The target is small ribosomal subunit protein uS15 from an unclassified member of the Elusimicrobiota.

Target sequence: MAITKEAKKTIIDEYRANPKDSGSSAVQIAILTRQIENLANHFKAASKDYASRQGLLKMVSRRKQLLNYLKKSSPERYQQIIQKLDLRK

Starting binder sequence: DLLAFLRRVVERFGDARAYARLVARFSERYRLPSNEAFLLLVFFDEAVDSDDDVLVKRDFRVIFPDERAEFLIRVVREMKEEYREERRRQ

Predicted complex (target, then binder):
């Protein structure tokens, strides 16, 4: 679950729309995606960890909300984020 | 009835306790590991209103080996198609 300060900074730098943007929907989506994948890998090994399931559910729910918001408010930015996430394996 | 079940899954998104019961039923019915059933339902819920499946594909491919990931992606796509087809008929 833990994401390092260095990894978070790298994500912010990559996904920000401008130098001042450290908390936009796009940046938050990218950070959540890393956190979800980290937790899901842990979750895979600890199949009955219900607290981790609750955390994952909350993070995925928030990512959905942010994606829906971004799709309506800035369709170009939404497409850019989806395209970047599709390229990162 | 799969459709009625999926409707409940969508309605209970964010309700961890109710969701846990739905996950258990899905896991038992389809003989899936509990954690895979959970991930299937969670990612279905996220993707159900979306026209693309980029995040579902990315997440499963990061989490699971290639063959298992492709199977789980296909299951989510089938669940989405079933649910979305019902909505079009309303």

All structures and outcomes described here are model predictions, and none has been tested by experiment.

Each trial is compared with the reference, the best design so far, which is initially the starting binder. In the first, the F13L/L39I substitution is predicted to reduce affinity greatly. The binder's F13 rests on target L57, V60 and S61, and the smaller leucine no longer reaches V60. In binder helix 3, I39 leaves target A40 for target F43. A poorer fit to these nonpolar surfaces may be the cause.

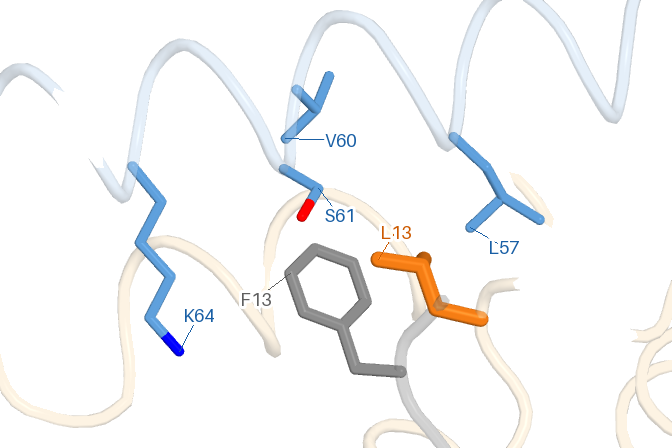
F13L is shown with target L57, V60, S61 and K64, with the old side chain gray, the new one orange and target residues blue. Only one of the repeated predictions is pictured each time, with dashes for its possible hydrogen bonds; the description keeps to bonds found in a majority of the models.

The predicted effect of A16L/F38T/E46Q/D52V on binding is a large reduction. The model cannot place this variant reliably. In the reference, binder F38 lies against target F43, R53 and L56, and binder E46 forms a salt bridge with target R63. Threonine is much smaller than the ring and glutamine lacks the charge, but the four edits cannot be judged separately.

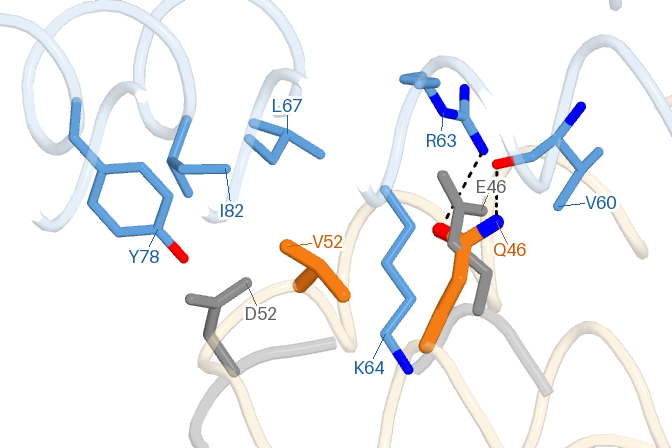
E46Q and D52V are shown with target V60, R63, K64, L67, Y78 and I82.

In the L39Y/V62A variant, the computed association is weaker than in the reference. Tyrosine keeps the contact with target A40 and adds a hydrogen bond to its backbone, while alanine still touches target E37. Elsewhere, binder F13 loses target V60 and S61, suggesting that the new hydrogen bond comes at the expense of fit.

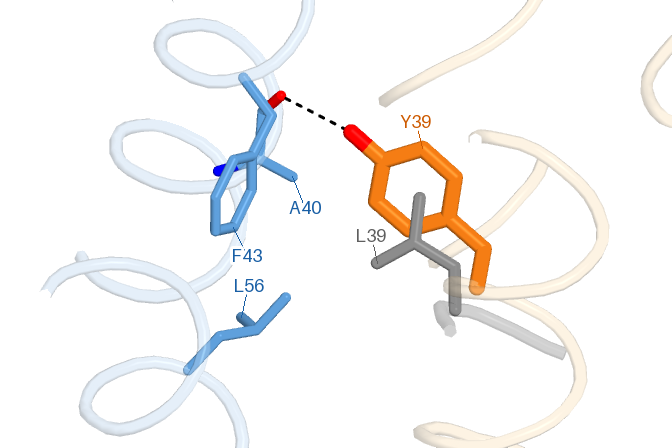
L39Y is shown with target A40, F43 and L56.

Bearing F13E/A16S/V23Q/N35E, the binder is expected to bind less strongly. E13 forms a salt bridge with target K64, and S16 and Q23 hydrogen-bond to target Q54 and R53, respectively. These polar gains apparently do not repay the losses, which include the ring's cover over target L57 and V60 and the hydrogen bond from binder S34 to target R53.

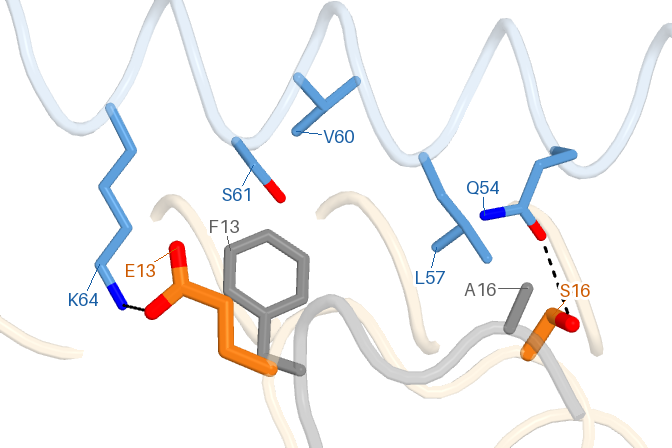
F13E and A16S are shown with target Q54, L57, V60, S61 and K64.

Relative to the reference, F38M/V54N greatly weakens the predicted association, and no dependable binding geometry emerges. Flexible methionine may be a poor substitute for the flat ring beside target F43. Asparagine also puts a polar group where valine, in binder helix 4, meets target I82.

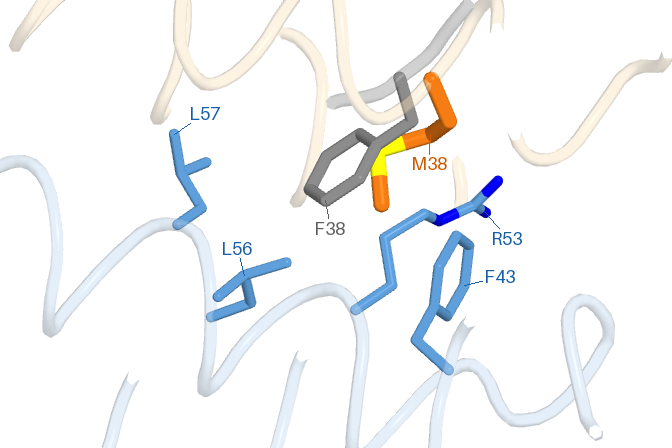
F38M is shown with target F43, R53, L56 and L57.

According to the model, Y19M/F43Y likely diminishes binding by a wide margin. Methionine fails to keep the hold of binder Y19 on target L57. The binder's F43 sits against target I36, which tyrosine only grazes, perhaps because its hydroxyl is awkward to accommodate there.

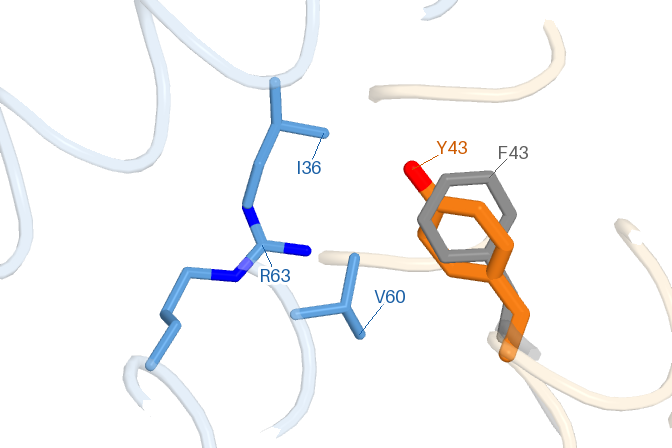
F43Y is shown with target I36, V60 and R63.

The N35A/F64Y substitution enhances predicted affinity. At the start of binder helix 3, alanine keeps the contact with target F43 and gives up target S47, while Y64 lies against target K44 as phenylalanine did. A small nonpolar residue may suit the neighboring target ring, but the contacts offer no clear explanation. Binder V42 gains target L57, yet it also did so in weaker variants. Both edits are carried forward in the new reference.

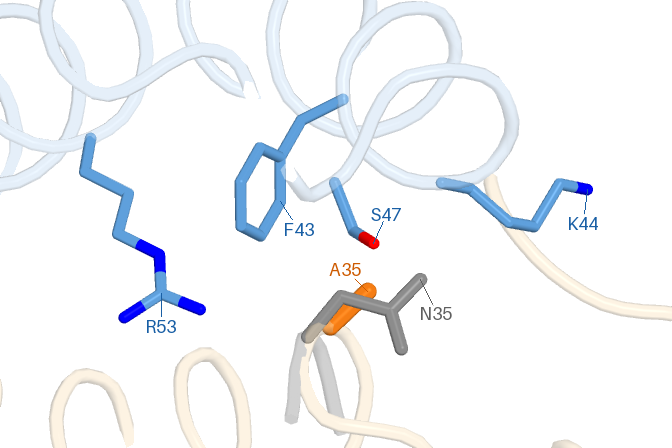
N35A is shown with target F43, K44, S47 and R53.

The computed effect of S50V/D59Q, judged against the reference, is about neutral. Valine, in a binder loop, gains contact with target K64, L67 and Y78. Glutamine replaces a likely repulsion from target E37 with a hydrogen bond, but forfeits the salt bridge to target R63. Gains and losses may cancel, and neither edit is kept.

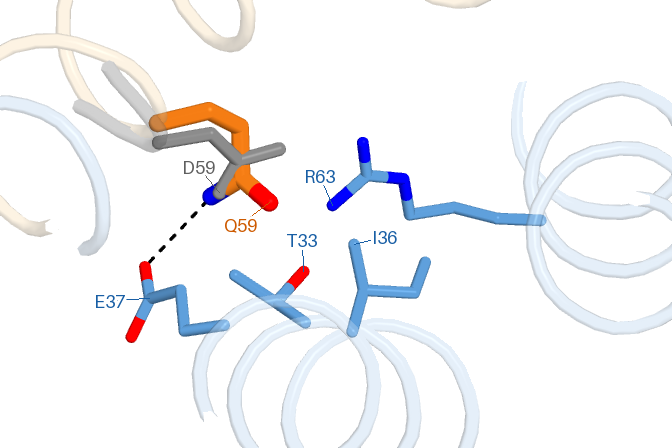
D59Q is shown with target T33, I36, E37 and R63.

In the F13R/D45G/V48A/D52I variant, the modelled association is far weaker, and the binder's position is uncertain. Arginine brings a positive charge to the nonpolar patch at target L57 and V60, close to target K64. Glycine may also loosen binder helix 3 where D45 makes a backbone hydrogen bond with that lysine.

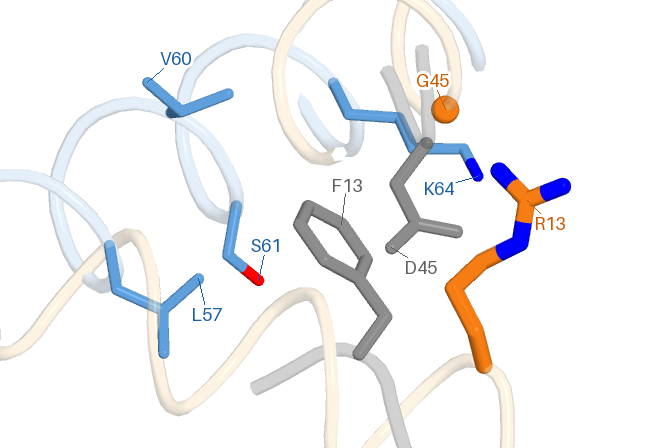
F13R and D45G, laid onto the earlier design's pose, are shown with target L57, V60, S61 and K64.

With V54H/L55Q, the binder is predicted to bind less strongly. The original pair in helix 4 covers target R63, L67, I82, L85 and D86, whereas the replacements reach only L67 and I82. This largely hydrophobic surface probably prefers aliphatic side chains to polar ones.

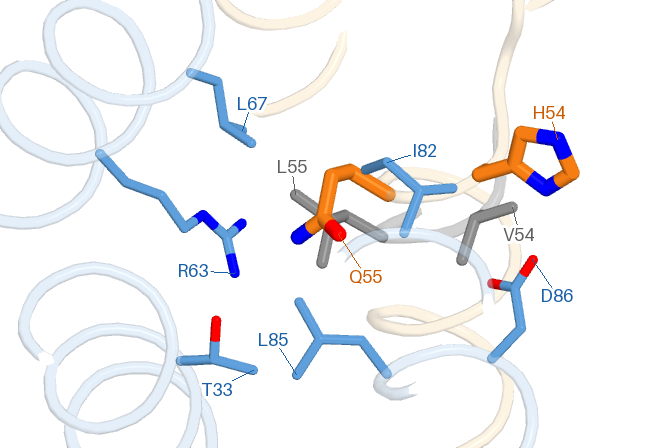
V54H and L55Q are shown with target T33, R63, L67, I82, L85 and D86.

Relative to the reference, F13R/E46K sharply weakens the computed association and leaves no trustworthy model of the complex. Lysine reverses the charge that pairs with target R63, and arginine again replaces the ring at binder position 13. Repulsion from target R63 and K64 is a plausible cause, as is the lost packing.

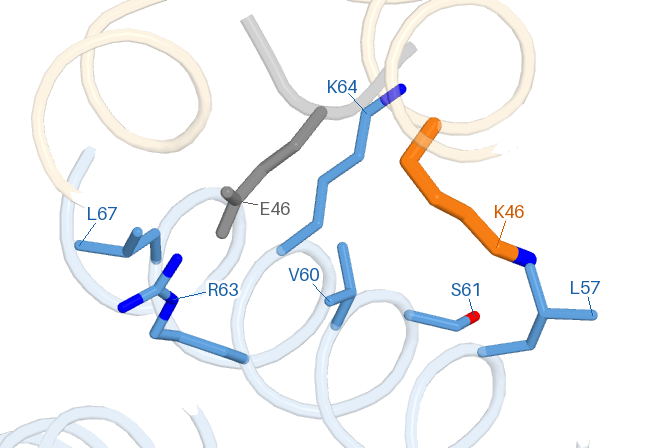
E46K is shown with target L57, V60, S61, R63, K64 and L67.

The model indicates that R58Y/D59Q likely has little effect on binding. Tyrosine gives up the arginine's salt bridge with target E37, but removes a positive charge near target R34 and lies against target T33, L85 and R88. Glutamine touches target R63 without pairing charges. The two salt bridges thus seem dispensable in this combination, and the reference is unchanged.

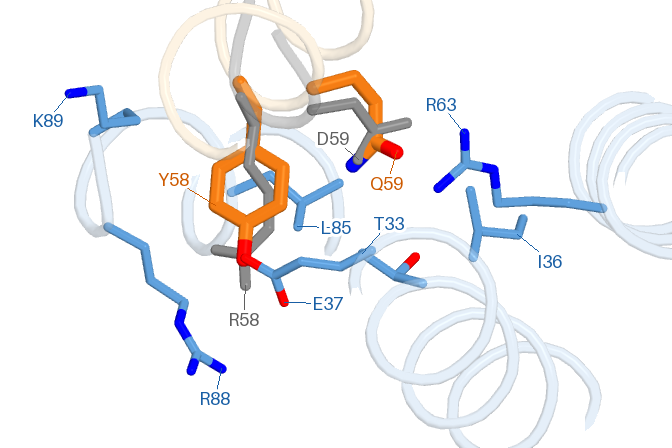
R58Y and D59Q are shown with target T33, I36, E37, R63, L85, R88 and K89.

The F13Y/G14N/Y19F/E46D substitution is predicted to reduce affinity severely. Y13 hydrogen-bonds to the backbone of target S61 but loses target V60, while F19 stays on target L57. The shorter D46 keeps the salt bridge to target R63 but no longer lies along target K64. Even conservative edits, taken together, appear to spoil the fit here.

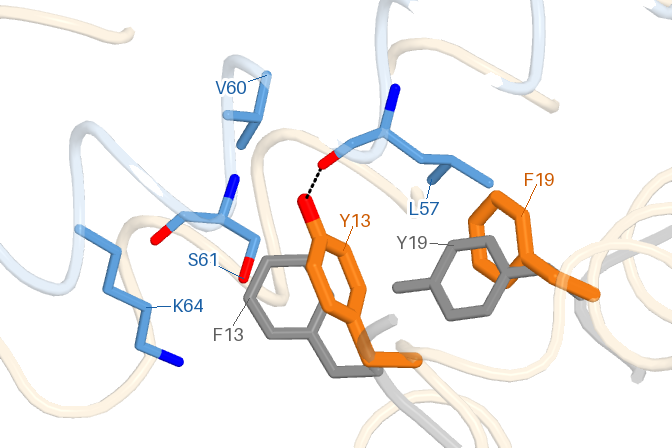
F13Y and Y19F are shown with target L57, V60, S61 and K64.

The expected effect of A16I/I63Q on binding is a reduction. Isoleucine, in binder helix 2, trades a backbone hydrogen bond with target Y50 for packing against target R53, Q54 and L57. Glutamine adds a hydrogen bond to the backbone of target N41. Binder L39 loses target A40, but the contacts otherwise do little to explain the decline.

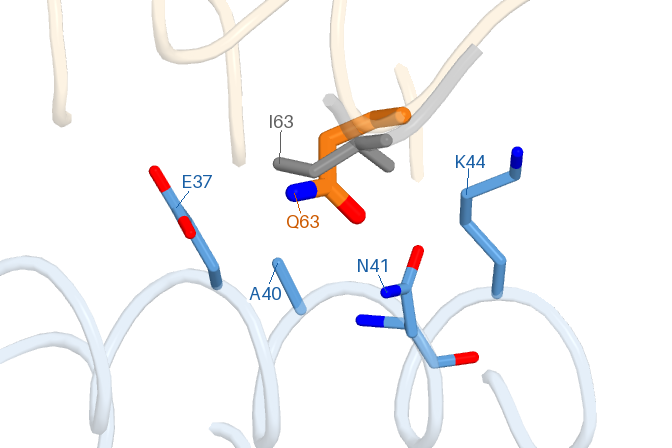
I63Q is shown with target E37, A40, N41 and K44.

In the A35V/F38I variant, the predicted association is much weaker than in the reference. Valine adds contact with target S47, but isoleucine falls short of target L56. Binder F13 also loses target V60, and binder Y19 loses target L57. As with methionine, hydrophobicity alone seems insufficient at position 38, although the accompanying edit may contribute.

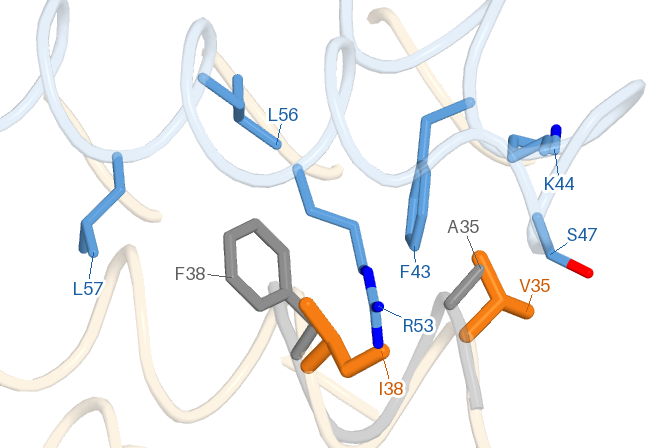
A35V and F38I are shown with target F43, K44, S47, R53, L56 and L57.

Carrying E46D/L55Y, the binder is computed to bind far less strongly. Aspartate again keeps the salt bridge to target R63 and loses target K64. Tyrosine reaches target I82 instead of L85, and binder V54 loses L85 too. The acid may be too short, the ring too bulky, or both.

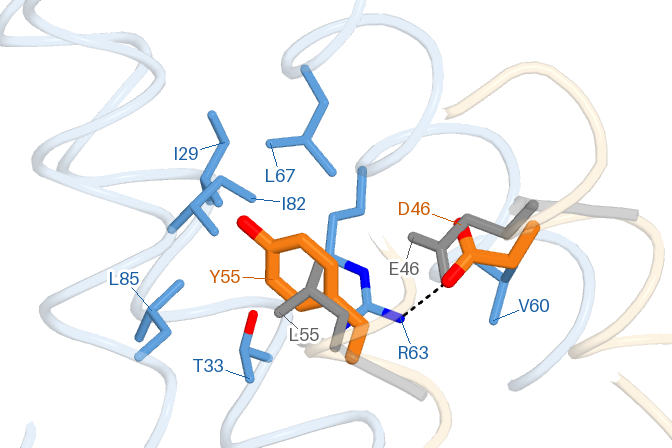
E46D and L55Y are shown with target I29, T33, V60, R63, L67, I82 and L85.

Relative to the reference, V23E/F38E/L55E/R58W greatly weakens the modelled association, and the binder finds no well-defined placement. The target is rich in basic residues, but glutamates at binder positions 38 and 55 replace side chains that cover target L56 and L67. Burying charge at such sites is probably costly.

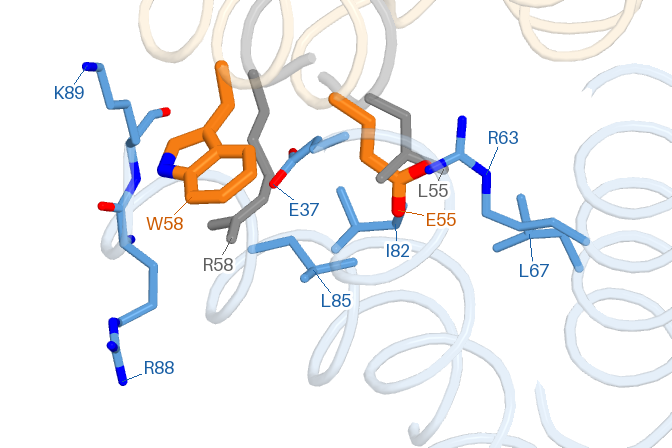
L55E and R58W, laid onto the earlier design's pose, are shown with target E37, R63, L67, I82, L85, R88 and K89.

By the model's account, P33E/R58Y likely diminishes binding considerably. The binder shifts: Y58 hydrogen-bonds to target E37, while binder F13 and Y19 come away from target L57. Neither residue at binder position 33 makes lasting contact with the target. Since R58Y was tolerated alongside D59Q, the proline may matter indirectly, by shaping the loop before helix 3.

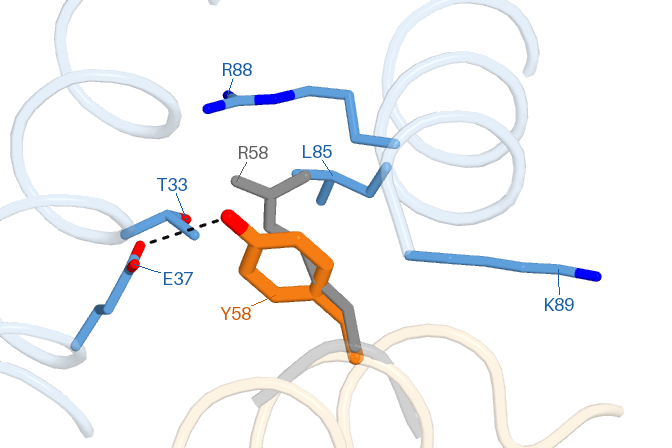
R58Y is shown with target T33, E37, L85, R88 and K89.

The S34P/L55V/R58Y/V62R substitution enhances predicted affinity. Y58 lies against target T33, L85 and R88, while R62 takes over the salt bridge to target E37 and makes a backbone hydrogen bond with target N41. Binder K57 also pairs with target D86. Proline gives up the hydrogen bond to target R53, and V55 only brushes the leucine's former partners. Combining a ring at 58 with a charge at 62 may explain the gain, though no edit is isolated. All four are kept.

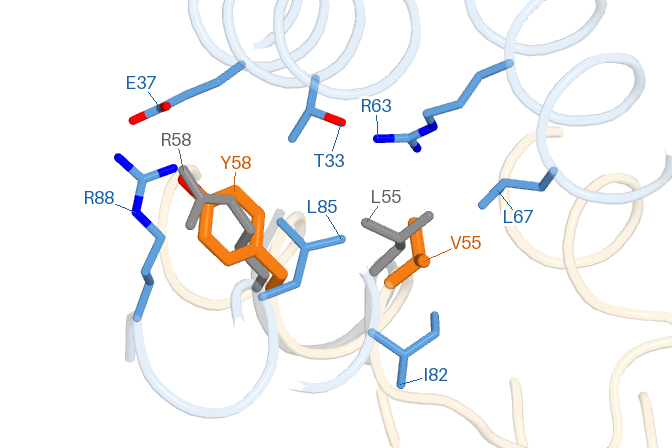
L55V and R58Y are shown with target T33, E37, R63, L67, I82, L85 and R88.

This design, with S34P/N35A/L55V/R58Y/V62R/F64Y, is the best overall, and its interface is predicted with confidence.

Final binder sequence: DLLAFLRRVVERFGDARAYARLVARFSERYRLPPAEAFLLLVFFDEAVDSDDDVVVKYDFRRIYPDERAEFLIRVVREMKEEYREERRRQ

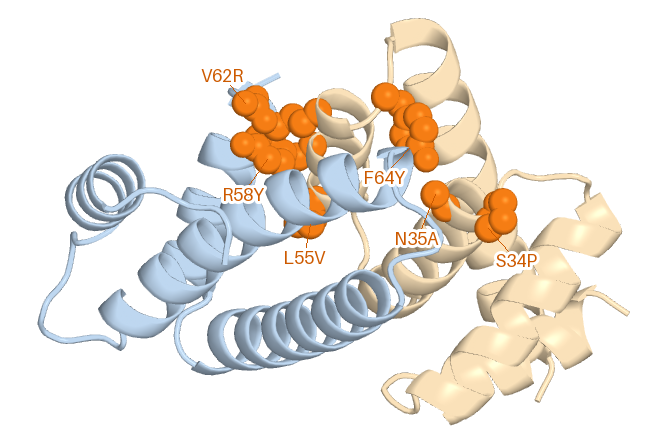
The final complex is shown with the target pale blue, the binder pale orange and side chains that differ from the start as orange spheres.

The predictions favor close nonpolar cover of the target's helices. They favor phenylalanine at binder position 13, over target L57 and V60, at 38, against target F43 and L56, and at 43, against target I36. Binder Y19, L39 and V42 complete this surface, and small aliphatic residues suit positions 35, 54 and 55. Around it, the favored arrangement has a full-length glutamate at 46 for target R63, tyrosine at 58 beside target L85 and R88, and positive side chains at 57 and 62 for target D86 and E37.

Because edits came in groups, these preferences remain inferences. The predictions argue against replacing the central rings, putting polar groups on hydrophobic patches, bringing positive charge near target R63 and K64, and perhaps removing binder P33. An extra hydrogen bond is not expected to help if it costs the packing around it.